# Redesigning a minibinder against a Nocardia endonuclease

The binder covered a patch on a putative endonuclease from Nocardia where tryptophans, valines and a leucine lay beside polar side chains and positively charged arginines. All structures and effects on binding were computed, not measured.

Target sequence: MGRRQWIPCTYIMADRPQGMLYVGATRNLVGRIWQHKNNVVPSYTRRHGIHTLVWYEAHATLENALLRERRLKGYSRPRKIALIEASNPDWDDLYRSLL

Starting binder, 87 residues: SEYQEKVDKYIAQAKKIYEYAKNSPDPNPKVLEPIELFIKQLEEIKKDPELYEKFKDELEEQIDPSAPPDEQVENLIGLAVVIAAHQ

Folding the sequences together gives this model.
């Protein structure tokens, strides 16, 4: 059973490869991404159909995940894309690997 | 048994969080349905010692009555999804 879903994470979602991006942070990646995929989160992802988990990063504390989230939100779009493609060049949905 | 008493406590807590979500100003079936599924999963786990052994660490770790209720909702959704994926 993957342990990353149970620790604080910073994450990026996309609607398609090199598409619209959303950056977030959570204590529970599996639960949060499920909510995004089911349009439960009243947010940008719901309005724009952003449902694919394309990148995440585990952190020891939620505070660290939130700091990373703030820094990533300041990245340019090309820099975010480069970050995603470094670990996930095919823009695969990483959600199933968490289960 | 001792583990069955723990599972009964988890069921009681999950039911409290279900009622919290149901009584919110804007109740959402997409939130309520996975919590309801989780309660049913716990009832199955109560009857099956091998299933309990498989998930006991996650149950103890993720069911935290001291956490804010919205965080508990998210944790129960996560548990429901993970347990369903292994069945």
């Amino acid at each position: 059973m993957g342990r990353r879903q149970w620790i604080p994470c910073t994450y990026i979602m996309a609607d398609r490869p090199q598409g619209m991006l959303y950056v977030g942070a959570t204590r529970n990646l599996v639960g949060r991404i499920w909510q995004h995929k089911n349009n439960v989160v009243p947010s940008y992802t719901r309005r724009h159909g952003i449902h694919t988990l394309v990148w995440y990063e585990a952190h020891a504390t939620l505070e660290n995940a939130l700091l990373r989230e703030r820094r990533l939100k300041g990245y340019s779009r090309p820099r975010k894309i480069a970050l995603i493609e470094a670990s996930n060049p095919d823009w695969d949905d990483l959600y199933r690997s968490l289960l | 048994s001792e583990y069955q008493e723990k599972v009964d406590k988890y069921i009681a807590q999950a039911k409290k969080i279900y009622e919290y979500a149901k009584n919110s100003p804007d109740p959402n079936p997409k939130v309520l349905e996975p919590i309801e599924l989780f309660i049913k999963q716990l009832e199955e786990i109560k009857k099956d010692p091998e299933l309990y052994e498989k998930f006991k660490d996650e149950l103890e770790e993720q069911i935290d009555p001291s956490a804010p209720p919205d965080e508990q909702v998210e944790n129960l959704i996560g548990l429901a999804v993970v347990i369903a994926a292994h069945q």

The binder's fourth helix lay against the target helix bearing V30, G31, R32, W34 and Q35. Its second helix reached target W34, N38 and V40, and its third covered target W6. Each round made one or more swaps in the best design so far and was compared with that design.

Round 1. K30E reversed the charge of a second-helix lysine that rested against target N38. Computed binding went down sharply, and the binder could not be placed reliably. The site may favor lysine's reach, its positive charge, or both.

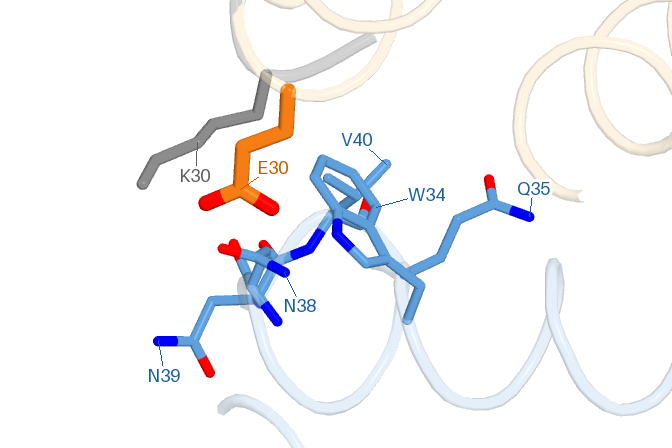
K30E overlaid on the earlier pose near target W34, N38 and V40, with the old side chain gray, the new one orange and target residues blue. Only one of the repeated predictions is pictured each time, with dashes for its possible hydrogen bonds; the description keeps to bonds found in a majority of the models.

Round 2. I77S replaced a fourth-helix isoleucine that lay against target W34 and Q35. The variant scored far below the starting design. No dependable complex emerged, plausibly because a small, polar serine could not cover the tryptophan as isoleucine had.

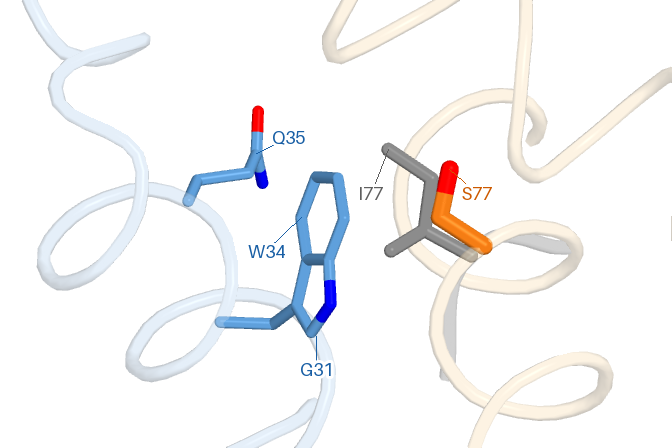
I77S overlaid on the earlier pose, with target G31, W34 and Q35.

Round 3. G78S added a side chain where the fourth helix grazed target W6, N28, V30 and G31. Predicted affinity was lower, and the binding geometry became uncertain. Glycine probably allowed a closer approach than even serine could.

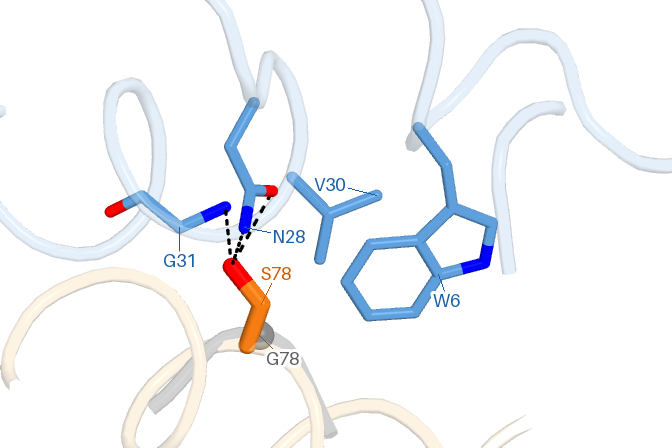
G78S beside target W6, N28, V30 and G31.

Round 4. K30Q and I77Q put glutamines in place of the lysine on target N38 and the isoleucine on target W34 and Q35. The pair was far inferior by the score and gave no trustworthy pose. Lost charge, lost hydrophobic contact or both may have been responsible.

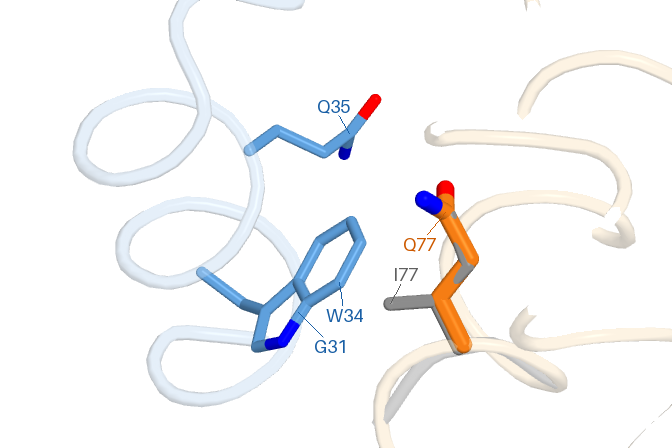
I77Q overlaid on the earlier pose, near target G31, W34 and Q35.

Round 5. K30Y exchanged the lysine beside target N38 for an aromatic residue. This was expected to be a weaker binder, and its placement was unclear. A bulky, neutral ring apparently could not stand in for a flexible, charged chain.

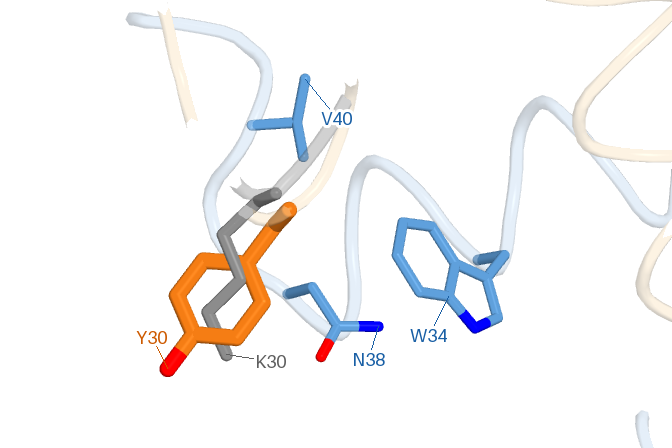
K30Y with target W34, N38 and V40.

Round 6. K30Q and I77E again changed the residues touching target N38, W34 and Q35, this time with an acid at binder position 77. Computed binding went down steeply, leaving no reliable contacts to inspect. Burying a carboxylate is generally costly, though neither swap could be blamed separately.

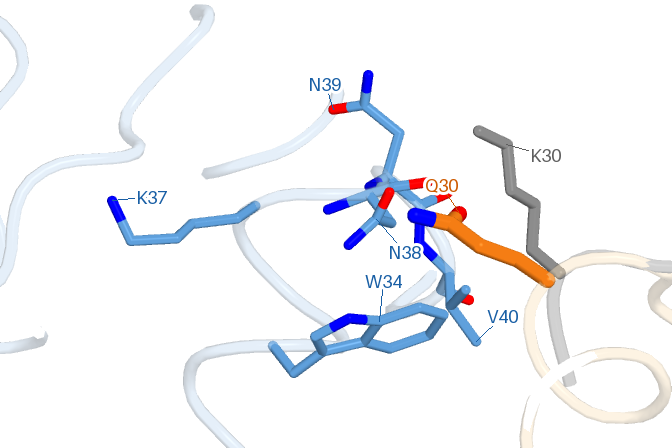
K30Q overlaid on the earlier pose, near target W34, N38 and V40.

Round 7. E33K altered a second-helix residue with no lasting target contact, while N75D altered a fourth-helix asparagine hydrogen-bonded to target N28. The variant scored about level with the start and was not kept. Binder K33 made no steady contact, while D75 retained the hydrogen bond and added a salt bridge to target R27. The cost of taking those charges away from water may have offset their attraction.

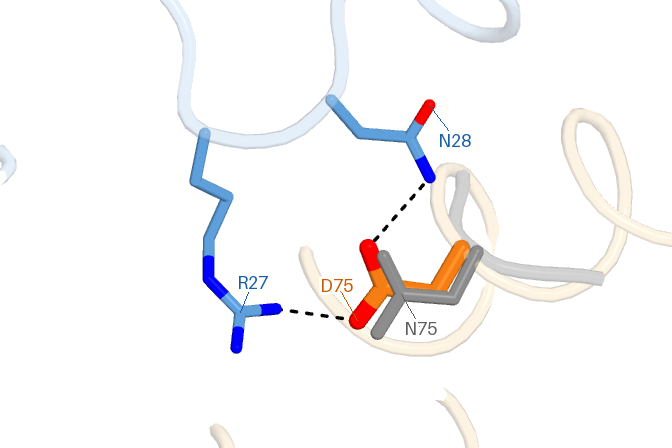
N75D beside target R27 and N28.

Round 8. A67L enlarged a residue in the loop before the fourth helix, where alanine had no consistent contact with the target. Predicted affinity was much higher, and this became the best design so far. Leucine made no steady contact either, but binder Q62 gained a hydrogen bond to target N28, and binder F55 lost its contact with target M1. The loop may have settled the neighboring helices differently, although the contacts did not fully explain so large a gain.

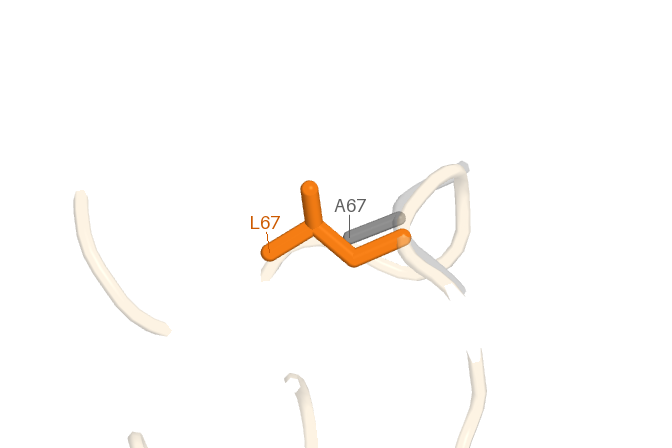
A67L, with no target residue close enough to draw.

Round 9. D70S removed a fourth-helix charge that had no regular partner on the target. Computed binding was essentially unchanged, so the swap was dropped. Serine also lacked a partner, which probably explained the indifference.

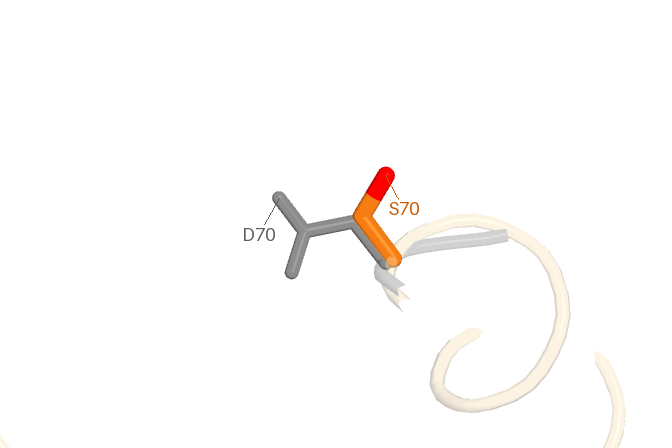
D70S, with no target residue within drawing range.

Round 10. K30D and I77N substituted short polar side chains for those lying on target N38 and on target W34 and Q35. The result scored far below the best design so far, with no convincing bound arrangement. Both swaps probably disturbed their sites, as the single swaps at these positions had suggested.

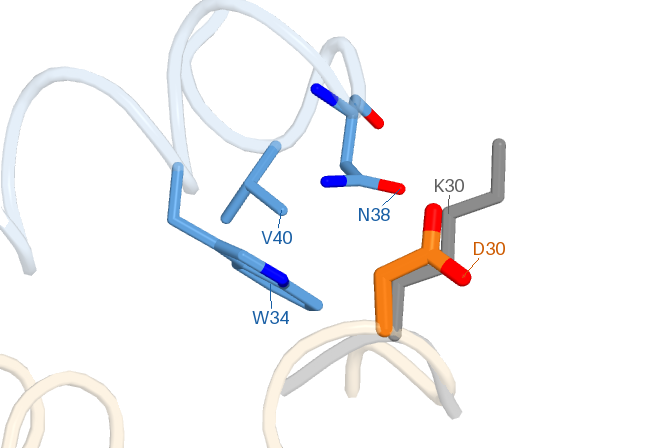
K30D overlaid on the earlier pose, with target W34, N38 and V40.

Round 11. I17V in the first helix and P68A in the loop before the fourth changed residues without sustained target contacts. The pair was superior by the score, and both swaps were carried forward with A67L. Neither new residue engaged the target, so the contacts offered no explanation. Internal packing or loop flexibility might have changed.

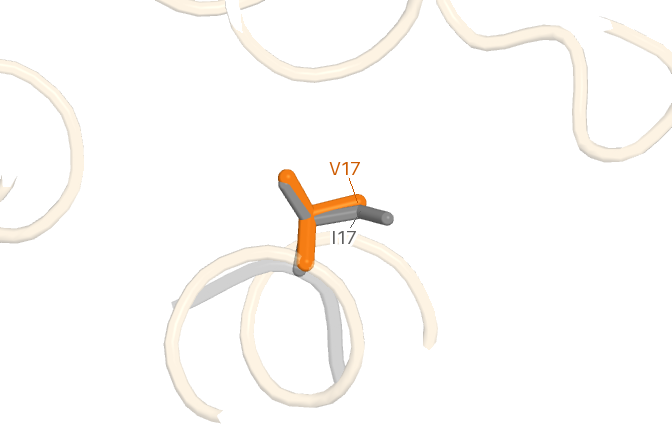
I17V, with no target residue near enough to show.

Round 12. K30Q and N75T replaced the lysine against target N38 and the asparagine hydrogen-bonded to target N28. Predicted affinity was much lower. Both new side chains only brushed the target. Binder Q62 also lost its hydrogen bond to target N28, binder E74 its packing there, and binder E71 its salt bridge to target R27, suggesting that the whole polar network had loosened.

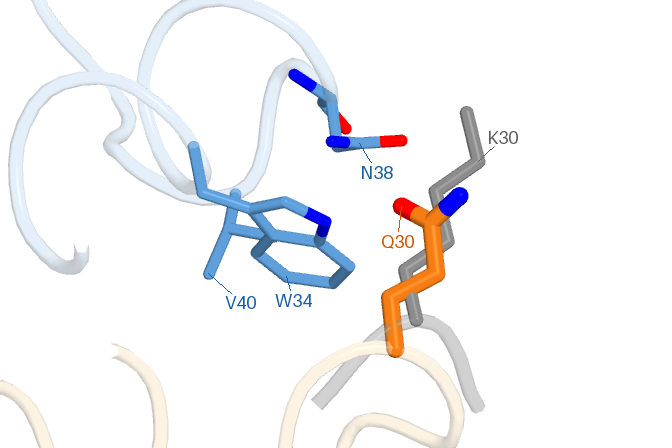
K30Q near target W34, N38 and V40.

Round 13. Q62T shortened a third-helix residue that touched target W6 and hydrogen-bonded to target N28, while G78K replaced the glycine skimming target W6, N28, V30 and G31. The variant was expected to be a far weaker binder and could not be positioned with confidence. Lysine probably did not fit, and losing the glutamine may have added to the cost.

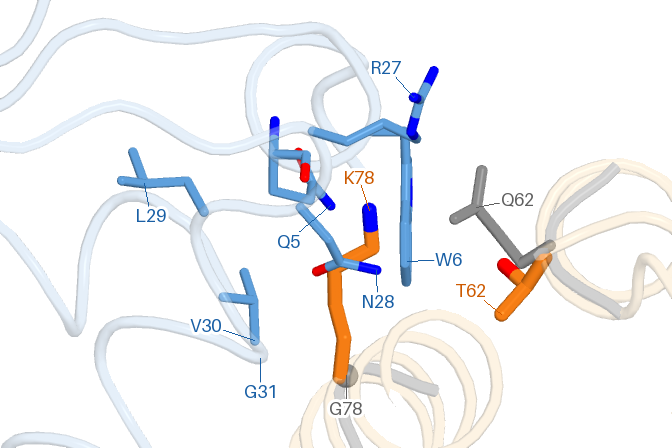
G78K and Q62T overlaid on the earlier pose, near target W6, N28, V30 and G31.

Round 14. P34V replaced a second-helix proline that sat against target W34. Computed binding went up, and the swap joined the best design so far. Valine kept that contact, and binder I77 now also pressed on target G31. A branched hydrophobic side chain with a less constrained backbone may have let the helices seat more snugly.

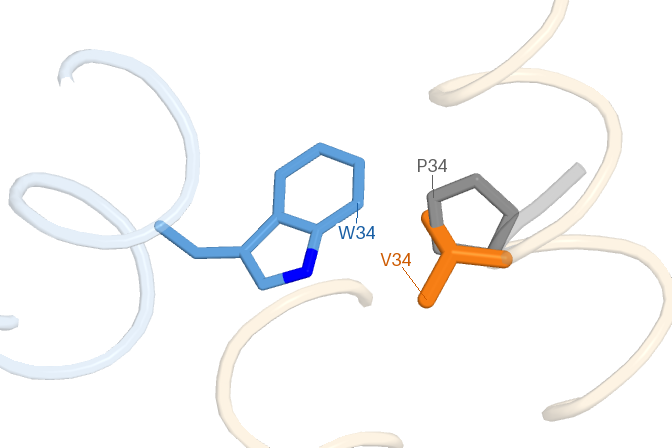
Binder swap P34V beside target W34.

Round 15. K30M replaced the lysine that by now both touched and hydrogen-bonded to target N38, and V31M replaced its neighbor on target V40. Together they scored far below the best design so far. The methionines kept the packing but lost the hydrogen bond, and new contacts from binder N28 to target V40 and binder L67 to target R27 did not compensate. The missing amino group or the extra bulk at position 31 could have been responsible.

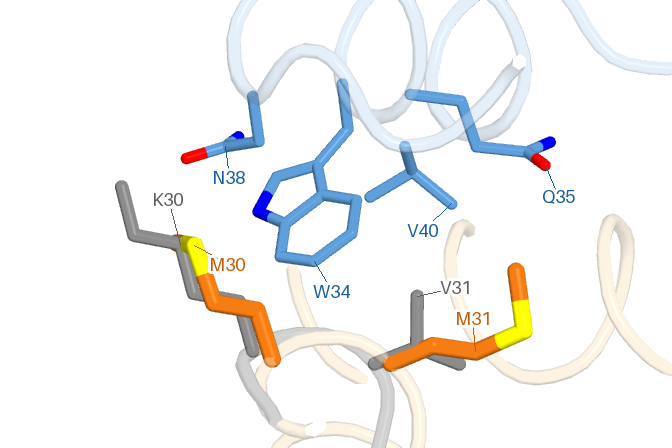
K30M and V31M with target W34, Q35, N38 and V40.

Round 16. L79Y changed a fourth-helix leucine that leaned on target W6. Predicted affinity was far lower. Tyrosine still met that tryptophan, but binder I77 lost its contact with target G31, hinting that the larger ring had nudged the helix out of place.

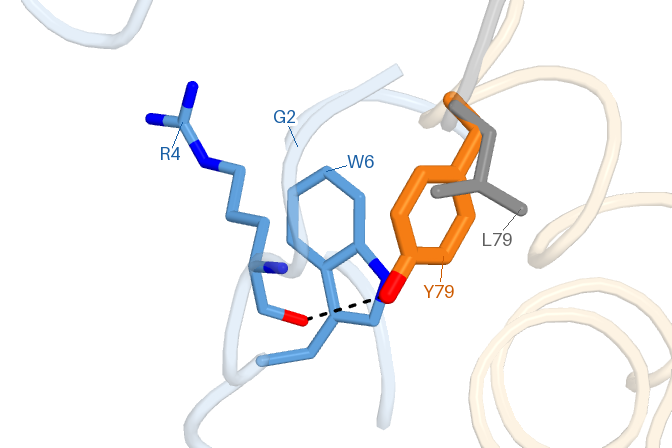
L79Y near target G2, R4 and W6.

Round 17. E74K reversed the charge of a fourth-helix glutamate that hydrogen-bonded to target T26 and Q35, lay against target N28, G31 and R32, and formed a salt bridge with that arginine. Computed binding went down sharply. Lysine preserved the packing and made a backbone hydrogen bond to target N28, but the glutamate's hydrogen bonds and salt bridge vanished. Repulsion from the arginine probably compounded the loss.

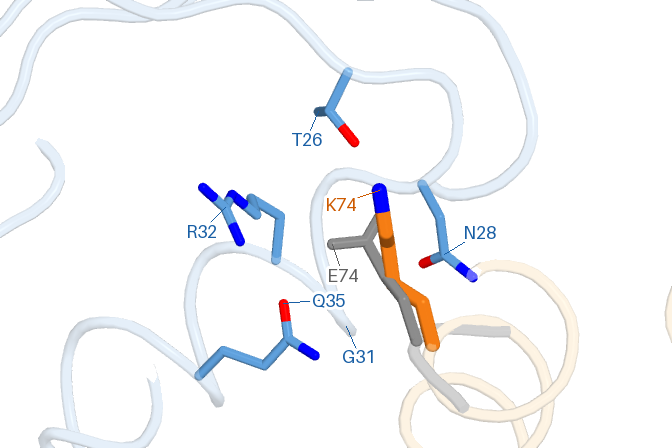
E74K among target T26, N28, G31, R32 and Q35.

Round 18. Q13E added a charge at a first-helix position with no persistent target contact. Predicted affinity stayed about the same, and the swap was not retained. Glutamate likewise found no partner, presumably being too far from the interface to matter.

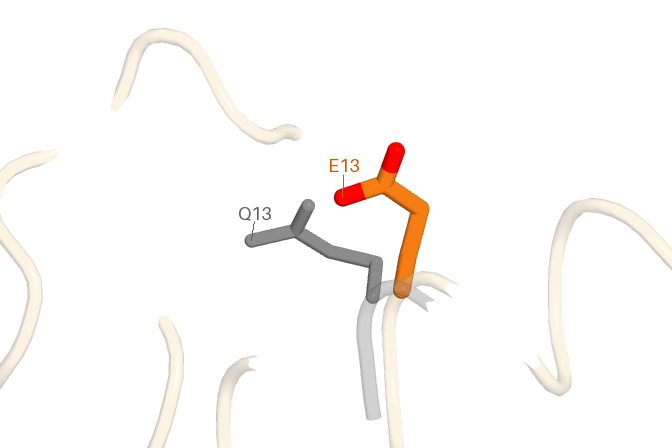
Q13E, with no target residue close enough to appear.

Round 19. E61D shortened a third-helix residue without a steady target contact, and G78I replaced the glycine lightly touching target W6, N28, V30 and G31. The variant was greatly inferior by the score, and its pose was unresolved. Crowding at position 78 would fit the serine and lysine results, though E61D could have contributed.

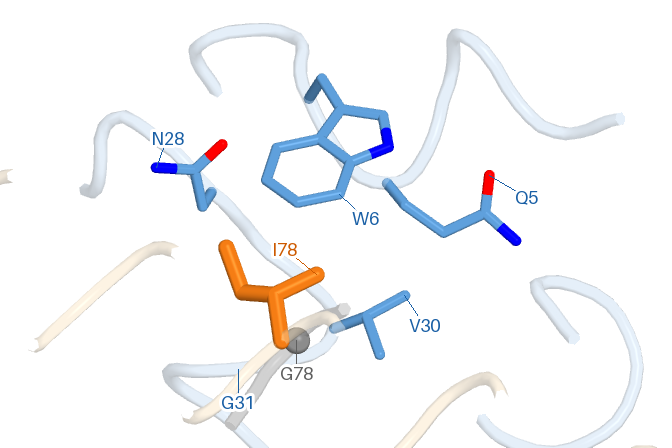
G78I near target W6, N28, V30 and G31.

The best design overall came from round 14 and carried I17V, P34V, A67L and P68A. It scored far above the start, and its interface was modelled with confidence.

Final sequence: SEYQEKVDKYIAQAKKVYEYAKNSPDPNPKVLEVIELFIKQLEEIKKDPELYEKFKDELEEQIDPSLAPDEQVENLIGLAVVIAAHQ

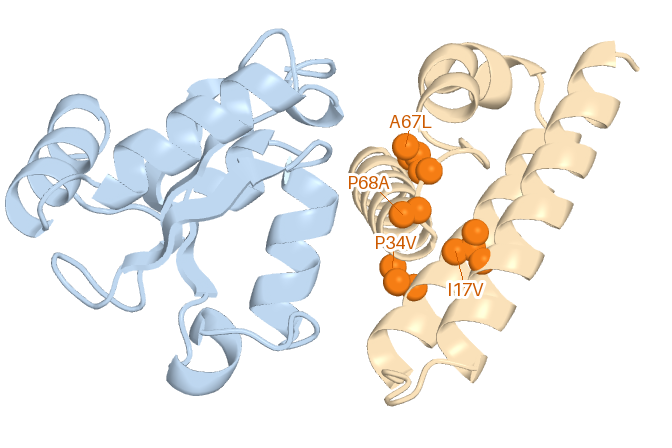
The final complex, with the target pale blue, the binder pale orange and side chains that differ from the start as orange spheres.

The predictions favored a close-fitting, largely hydrophobic fourth helix. Binder I77 covered target G31, W34 and Q35, while binder L79, V81, V82 and A85 together covered target W6, V30, W34 and L99. Position 78 did best as glycine, and leucine suited position 79 better than tyrosine. On the binder's second helix, valines at 31 and 34 met target V40 and W34.

Around this core, the predictions favored specific polar partners: glutamate at binder position 74 for target T26, R32 and Q35, and lysine at 30 for target N38. Binder Q62 and N75 hydrogen-bonded to target N28, though neither was tested alone, and aspartate appeared tolerable at 75. Computed binding also benefited from swaps outside the direct contacts, most clearly leucine at 67. The changes to avoid, by these predictions, were replacing binder K30, a positive charge at 74, a polar residue at 77, a side chain at 78 and a bulky ring at 79.